# A nanobody against a helical face of TipA

A helical surface rich in alanine and glycine gives a binder little to grip. Its side chains are small, so a partner must supply much of the bulk itself while accommodating the charged residues nearby. That is the problem at this site on TipA, a bacterial HTH-type transcriptional activator.

Target sequence: MTSTHYRIGALAQLAGVTVRALHHYDQVGLLVPSGRSARNYRLYTRDDLLRLQQILLGRELGMSLEDIRAMLDDPGFDHRRALLEQRRQLEARVEDTKRMINAIDAALGQLTTPGDIDMNPENLFDGFDPKPFEAEAKARWGDTTEYAEAARRTKRYDKAAWQQIHAEEAAIVSGLAALASAGTPPESAAARELAERHRLHIDRWYYPCSHTMHTRLAELYTADARFAAHFDKHGEGVATYVVAAIQHNAAQP

Starting nanobody: ELQLVESGGGLVQAGGSLTVSCAASGFLSWTDPVGWSRQAPGKERELVAMILIDGQAVYADTVEGRFTISRDNAKNTLYLQMNSLKPEDTAMYYCVAWLVRSSQGRQELVAYWGQGTQVTVSG

The predicted pose of the binder on its target:
Amino acid sequence: MTSTHYRIGALAQLAGVTVRALHHYDQVGLLVPSGRSARNYRLYTRDDLLRLQQILLGRELGMSLEDIRAMLDDPGFDHRRALLEQRRQLEARVEDTKRMINAIDAALGQLTTPGDIDMNPENLFDGFDPKPFEAEAKARWGDTTEYAEAARRTKRYDKAAWQQIHAEEAAIVSGLAALASAGTPPESAAARELAERHRLHIDRWYYPCSHTMHTRLAELYTADARFAAHFDKHGEGVATYVVAAIQHNAAQP
Amino acid sequence: ELQLVESGGGLVQAGGSLTVSCAASGFLSWTDPVGWSRQAPGKERELVAMILIDGQAVYADTVEGRFTISRDNAKNTLYLQMNSLKPEDTAMYYCVAWLVRSSQGRQELVAYWGQGTQVTVSG
């Protein structure tokens, strides 16, 4: 029985990286080929492919090469668990990207009258087409000062800013989900602190968010299944827990 | 499979200091939320401290300023440094980690608990 082996060019193609990147990883000891052919060509195994996958995912999530190496070289490292965690983080980033697309849609609507918009937006954005639920969102909330302010602020954000916004929100939401999972009361100091971080996160990045505005927003989280799903992907009842924490935080002096 | 083993508990006089630790036998990702919870006799379980996935910590009001949570990713170990201990801090201290699990296309955060280490503050 022989293991599947990959030459460097085949690995580069499979992983979507350059051969030069693979040479660099070999040179710095991050991904060393598990073997060599009789002619001394690099041979990579399926385990090397899995390690490369982890390197690429860690880089995309903002880890340093040193931190990636420490994680992968830990004797207790589990590829399945690491992939599941990374999948969770990437799904959260997808949702943030969808919010950014919705903000762009709002800006496009404000630049043109509704009758003028019916010309081919797909031609402008190559396959872009507002979904019915996205059109409903613009119709319901597109005229609010908060939607307009969020659209104004977010059009200036670059990729690094969006990574920071995403990381901050993910930490707050997963923390609230962990508190809910642990049975921690939503009126607890820890839950109220995370609710306050959530309010300040919105205030910093999107629009001025008073406690009154924050509780209005929280009512939407349980009233609309699409917003509830953002929280409930971390476990059933997380949206309800988050709403309660926001309400308790707003009720504090 | 992830297992969490606490150690470092014991008897300490009021005003003293103690560090408890939690060794993980499986891998904890740098992005897994981890924390310490405690249960005093006759009381409900209370979250003491938690490290968020961005590395920031959250503390219960009752321990803020006195306790410090930290983790050593290279050793796969979580710590709770407890200073200025009071008799009210007497409790069983549990390590907890939250891991994402996927089931039938849904993802959820699942808590894994250690068996606990007893901290008793006298005097």

All structures and binding outcomes here are computed, not measured. Numbering runs sequentially along each chain and follows no antibody scheme. The starting nanobody is the first running best, and the model cannot place it on TipA with confidence.

## The CDR loops

The first candidate, G26L/Q107Y, is predicted to bind less strongly than the running best. It replaces a flexible CDR1 glycine with leucine and a CDR3 amide with an aromatic ring. Neither design docks reliably, so contacts cannot explain the decline.

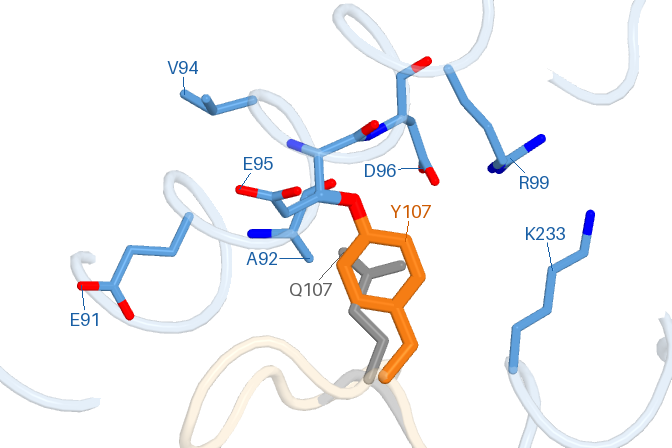
Q107Y with target E91, E95, R99 and K233, showing the old side chain in gray, the new one in orange and the target's residues in blue. These views use one predicted model apiece and draw its polar contacts as dashes; the text follows the consensus of the predictions, so the two can differ.

Carrying W98I, the binder is expected to attach less firmly. This lone swap suggests that the large indole in CDR3 offers something isoleucine cannot, though without a dependable pose we cannot see what.

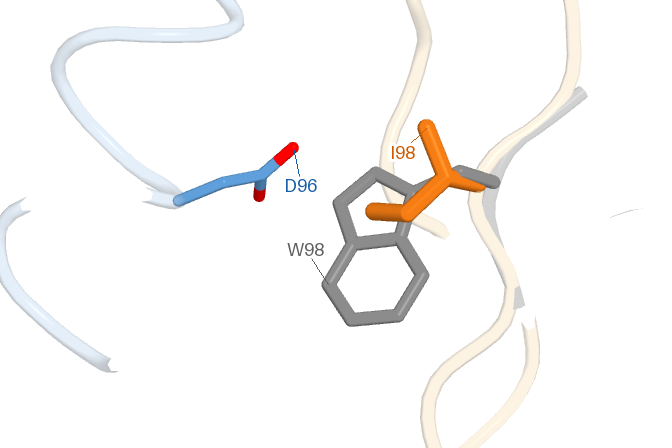
W98I with target D96.

The model suggests that A57L/Q107L leaves affinity lower than before. Leucines in CDR2 and CDR3 add hydrophobic surface, but the placement stays uncertain and neither swap can be singled out.

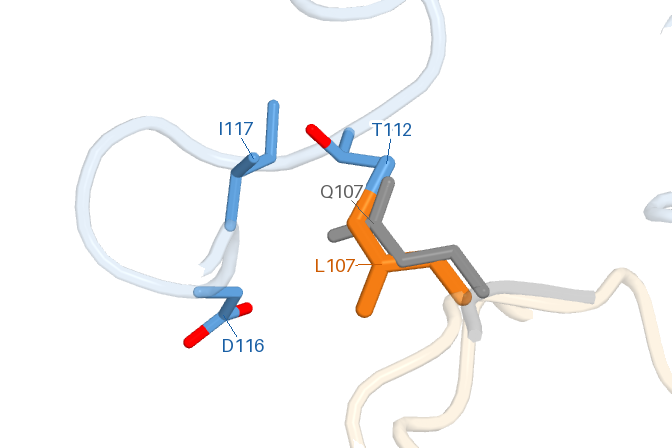
Q107L with target T112, D116 and I117.

Against the running best, W30V/L109F is computed to be weaker. It removes an aromatic side chain from CDR1 and adds one to CDR3, again with no trustworthy contacts to read. The starting sequence remains the running best.

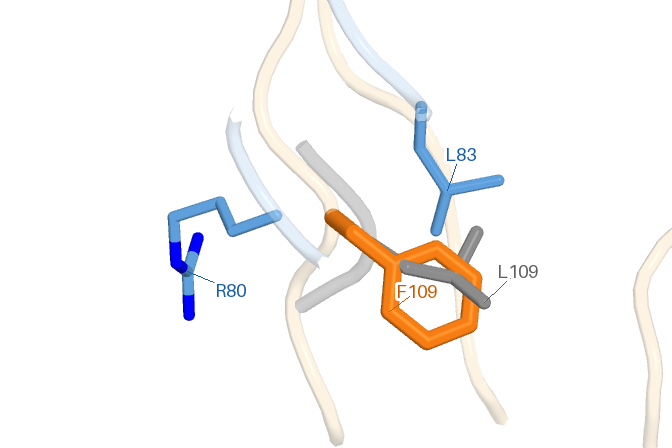
L109F with target R80 and L83.

## CDR3 around position 109

The E108Q/L109Y candidate is predicted to bind more strongly than the running best. The nanobody now takes a definite pose, with its Y109 lying against target S174, A177 and A178, and its Q108 against target G235. Small residues on neighbouring helical turns plausibly leave room for a flat ring, and losing the glutamate's charge may help near target E236. The swaps arrive together, so the credit cannot be divided, and both are carried forward.

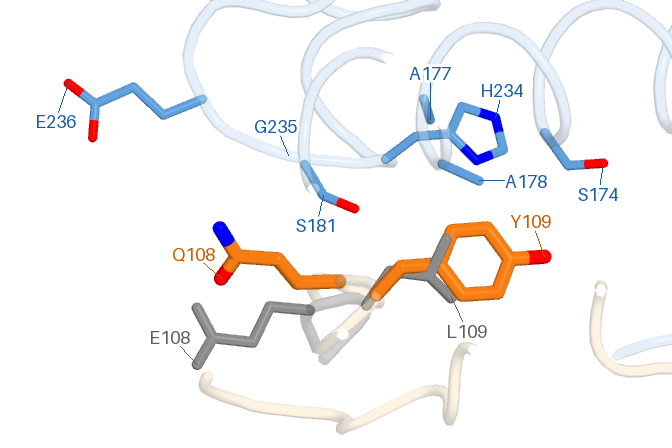
E108Q/L109Y with target S174, A177, A178, G235 and E236.

With F27H/Y109F, the modelled binder attaches less firmly. Binder F27 has no lasting contact, whereas Y109 covers the helix, and the variant loses the defined pose. Phenylalanine keeps the ring but lacks the hydroxyl, which hints that a polar group matters here, although the CDR1 swap could also be responsible.

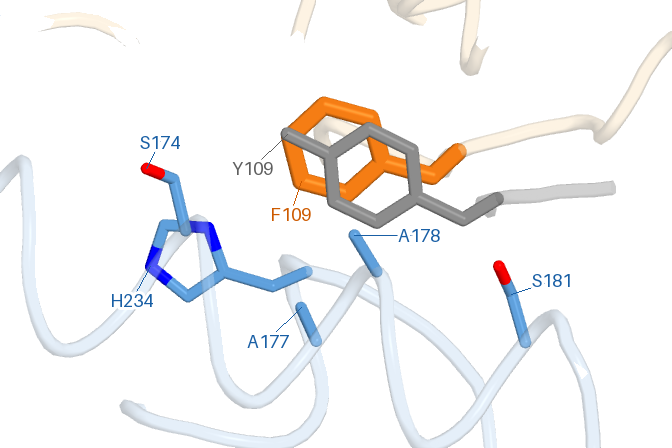
Y109F with target S174, A177, A178, S181 and H234.

## CDR2 and CDR3 along the helices

The model puts the affinity of G26S/L52D far lower than before. Binder G26 makes no steady contact, but L52 in CDR2 rests against target L194, and the variant no longer docks convincingly. Burying a carboxylate beside a leucine would be costly, which makes L52D the likelier cause.

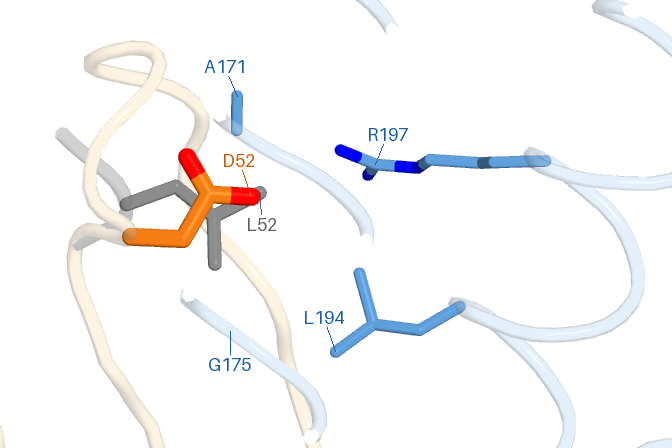
L52D with target A171, G175, L194 and R197.

Compared with the running best, L52Y alone is computed to be far weaker. The leucine pairing with target L194 again gives way to an uncertain pose. Since both a small charged residue and a large aromatic one fare badly, I infer that position 52 needs a nonpolar side chain of about leucine's size.

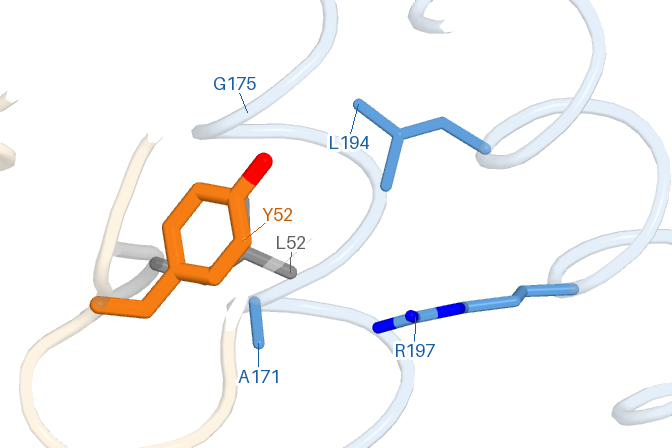
L52Y with target A171, G175, L194 and R197.

The F27R/Y109N candidate is predicted to bind much less strongly than the running best. Asparagine is polar but has no ring to spread across target S174, A177 and A178, and no reliable pose remains. Polarity alone seems insufficient at 109, though arginine at the noncontacting position 27 might also disturb CDR1.

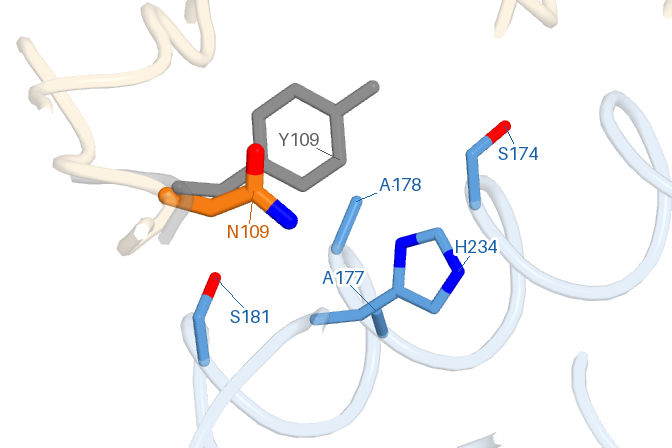
Y109N with target S174, A177, A178, S181 and H234.

Carrying I53L/A57S, the binder is expected to hold far less firmly. In the running best, I53 fits against target A170, A171 and S174, while the backbone of A57 hydrogen-bonds to target R197. The variant cannot be placed securely, conservative as these swaps look. Moving the branch point at 53 may spoil a close fit, or serine may alter the backbone around 57.

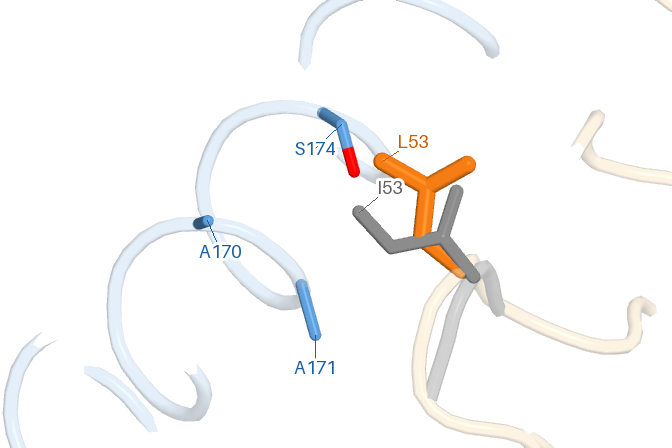
I53L with target A170, A171 and S174.

The model suggests that Q56S leaves affinity higher than before. The binder's glutamine only grazes target R197, whereas serine forms a hydrogen bond with it. The shorter side chain probably presents its oxygen at a better distance and gives up less freedom on binding. Q56S joins E108Q/L109Y in the running best.

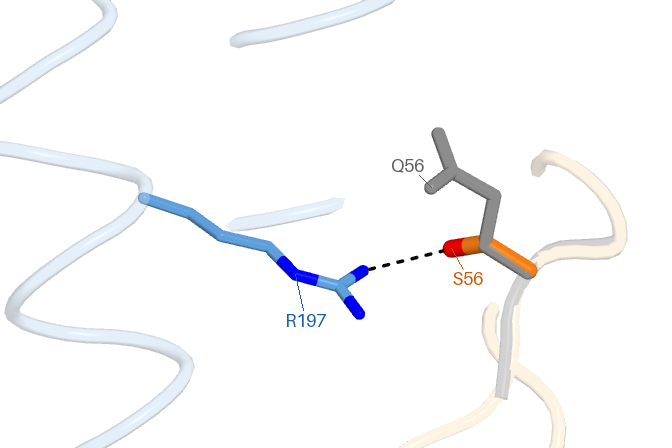
Q56S with target R197.

## CDR3, CDR1 and the interface margins

Set against the running best, W98V/S102Y is computed to be roughly equivalent. Binder W98 lies against target A178 and A182 and hydrogen-bonds to S181 and the A178 backbone. Valine keeps only the packing with A178, while Y102 reaches target K98 from a position that had no steady partner.

The pose also shifts. Binder L47 meets target T184, Y109 meets H234, and R106 hydrogen-bonds to the backbone of D232. Meanwhile binder M50 leaves target G175, Q108 leaves G235, and Q107 loses its backbone hydrogen bond with K233. Gains may offset losses, so this does not show that tryptophan is dispensable. Neither swap is kept.

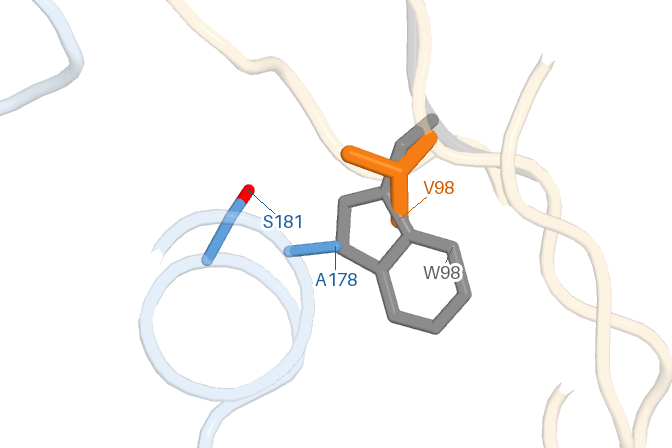
W98V with target A178 and S181.

The S102Y/Y109W candidate is predicted to bind about as strongly as the running best. Binder Y102 again picks up target K98, but W109 touches only S174, giving up A177 and A178. Either tryptophan is an adequate substitute or Y102 compensates for a poorer fit. The running best is unchanged.

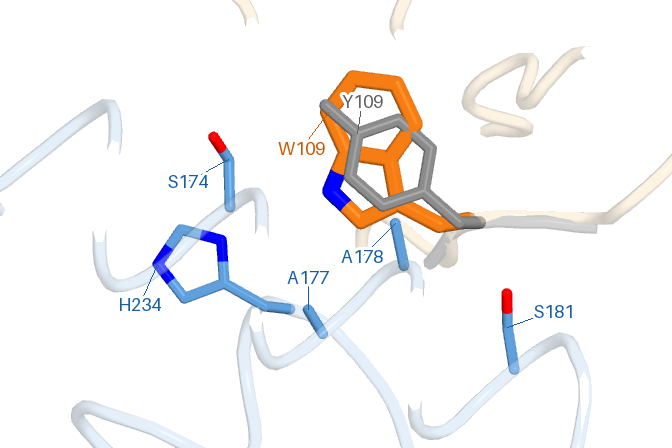
Y109W with target S174, A177, A178, S181 and H234.

With P33W/V100D, the modelled binder attaches far less firmly. Binder P33 sits against target A178, V100 has no persistent contact, and the variant's pose is unresolved. Tryptophan may be too large for the proline's place, though a new charge in CDR3 could contribute.

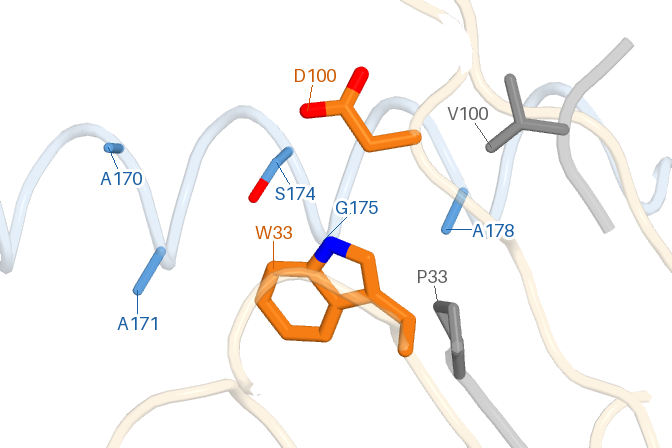
P33W/V100D with target A170, A171, S174, G175 and A178.

The model suggests that W30S/Q104R raises affinity, and this candidate becomes the running best. Neither position contacts the target steadily, before or after. The pose shifts and binder Q107 loses its backbone hydrogen bond with target K233, so the contacts do not explain the gain.

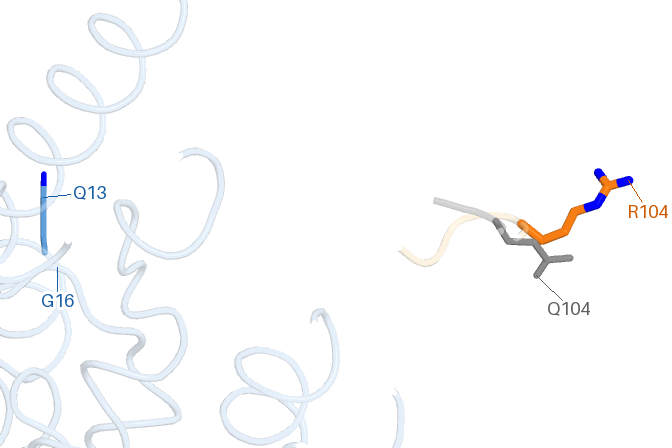
Q104R with target Q13 and G16.

## The whole interface

The best design overall carries W30S/Q56S/Q104R/E108Q/L109Y. It has a confidently modelled interface and ranks far above the start in predicted binding.

Final nanobody: ELQLVESGGGLVQAGGSLTVSCAASGFLSSTDPVGWSRQAPGKERELVAMILIDGSAVYADTVEGRFTISRDNAKNTLYLQMNSLKPEDTAMYYCVAWLVRSSRGRQQYVAYWGQGTQVTVSG

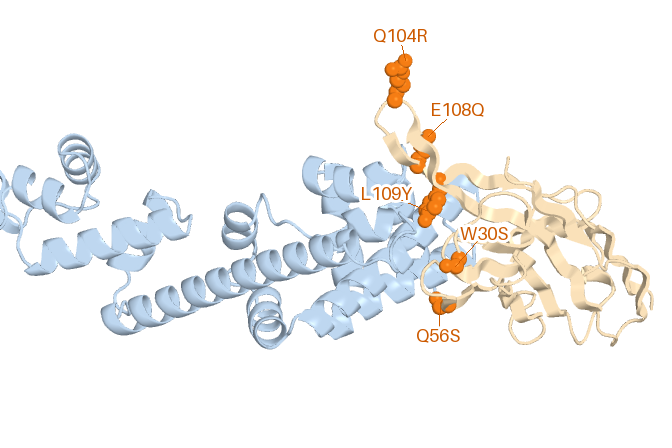
The final complex, with TipA in pale blue, the nanobody in pale orange and the side chains that differ from the start as orange spheres.

The predictions favor closely fitted nonpolar side chains in CDR2: leucine at 52 against target L194, and isoleucine at 53 against A170, A171 and S174. Binder L47, M50 and V58 extend this patch over target L179 and L194, and framework D61 forms a salt bridge with target R192, though no candidate varies these positions. Target R197 is best served by a short hydrogen-bonding serine at 56, alongside the backbone of A57.

In CDR3, the predictions favor broad rings that carry a polar group: tryptophan at 98 over target A178, S181 and A182, and tyrosine at 109 over S174, A177 and A178, accompanied by a neutral Q108 beside target G235.

The clearest things to avoid are tyrosine at 52 and isoleucine in place of W98. Paired swaps also argue, less directly, against charge at 52, bulk at 33, altered branching at 53, and losing either the ring or the polar group at 109. Added hydrophobic bulk is not enough in these models, and it appears to help only where its shape suits the small residues of the helix.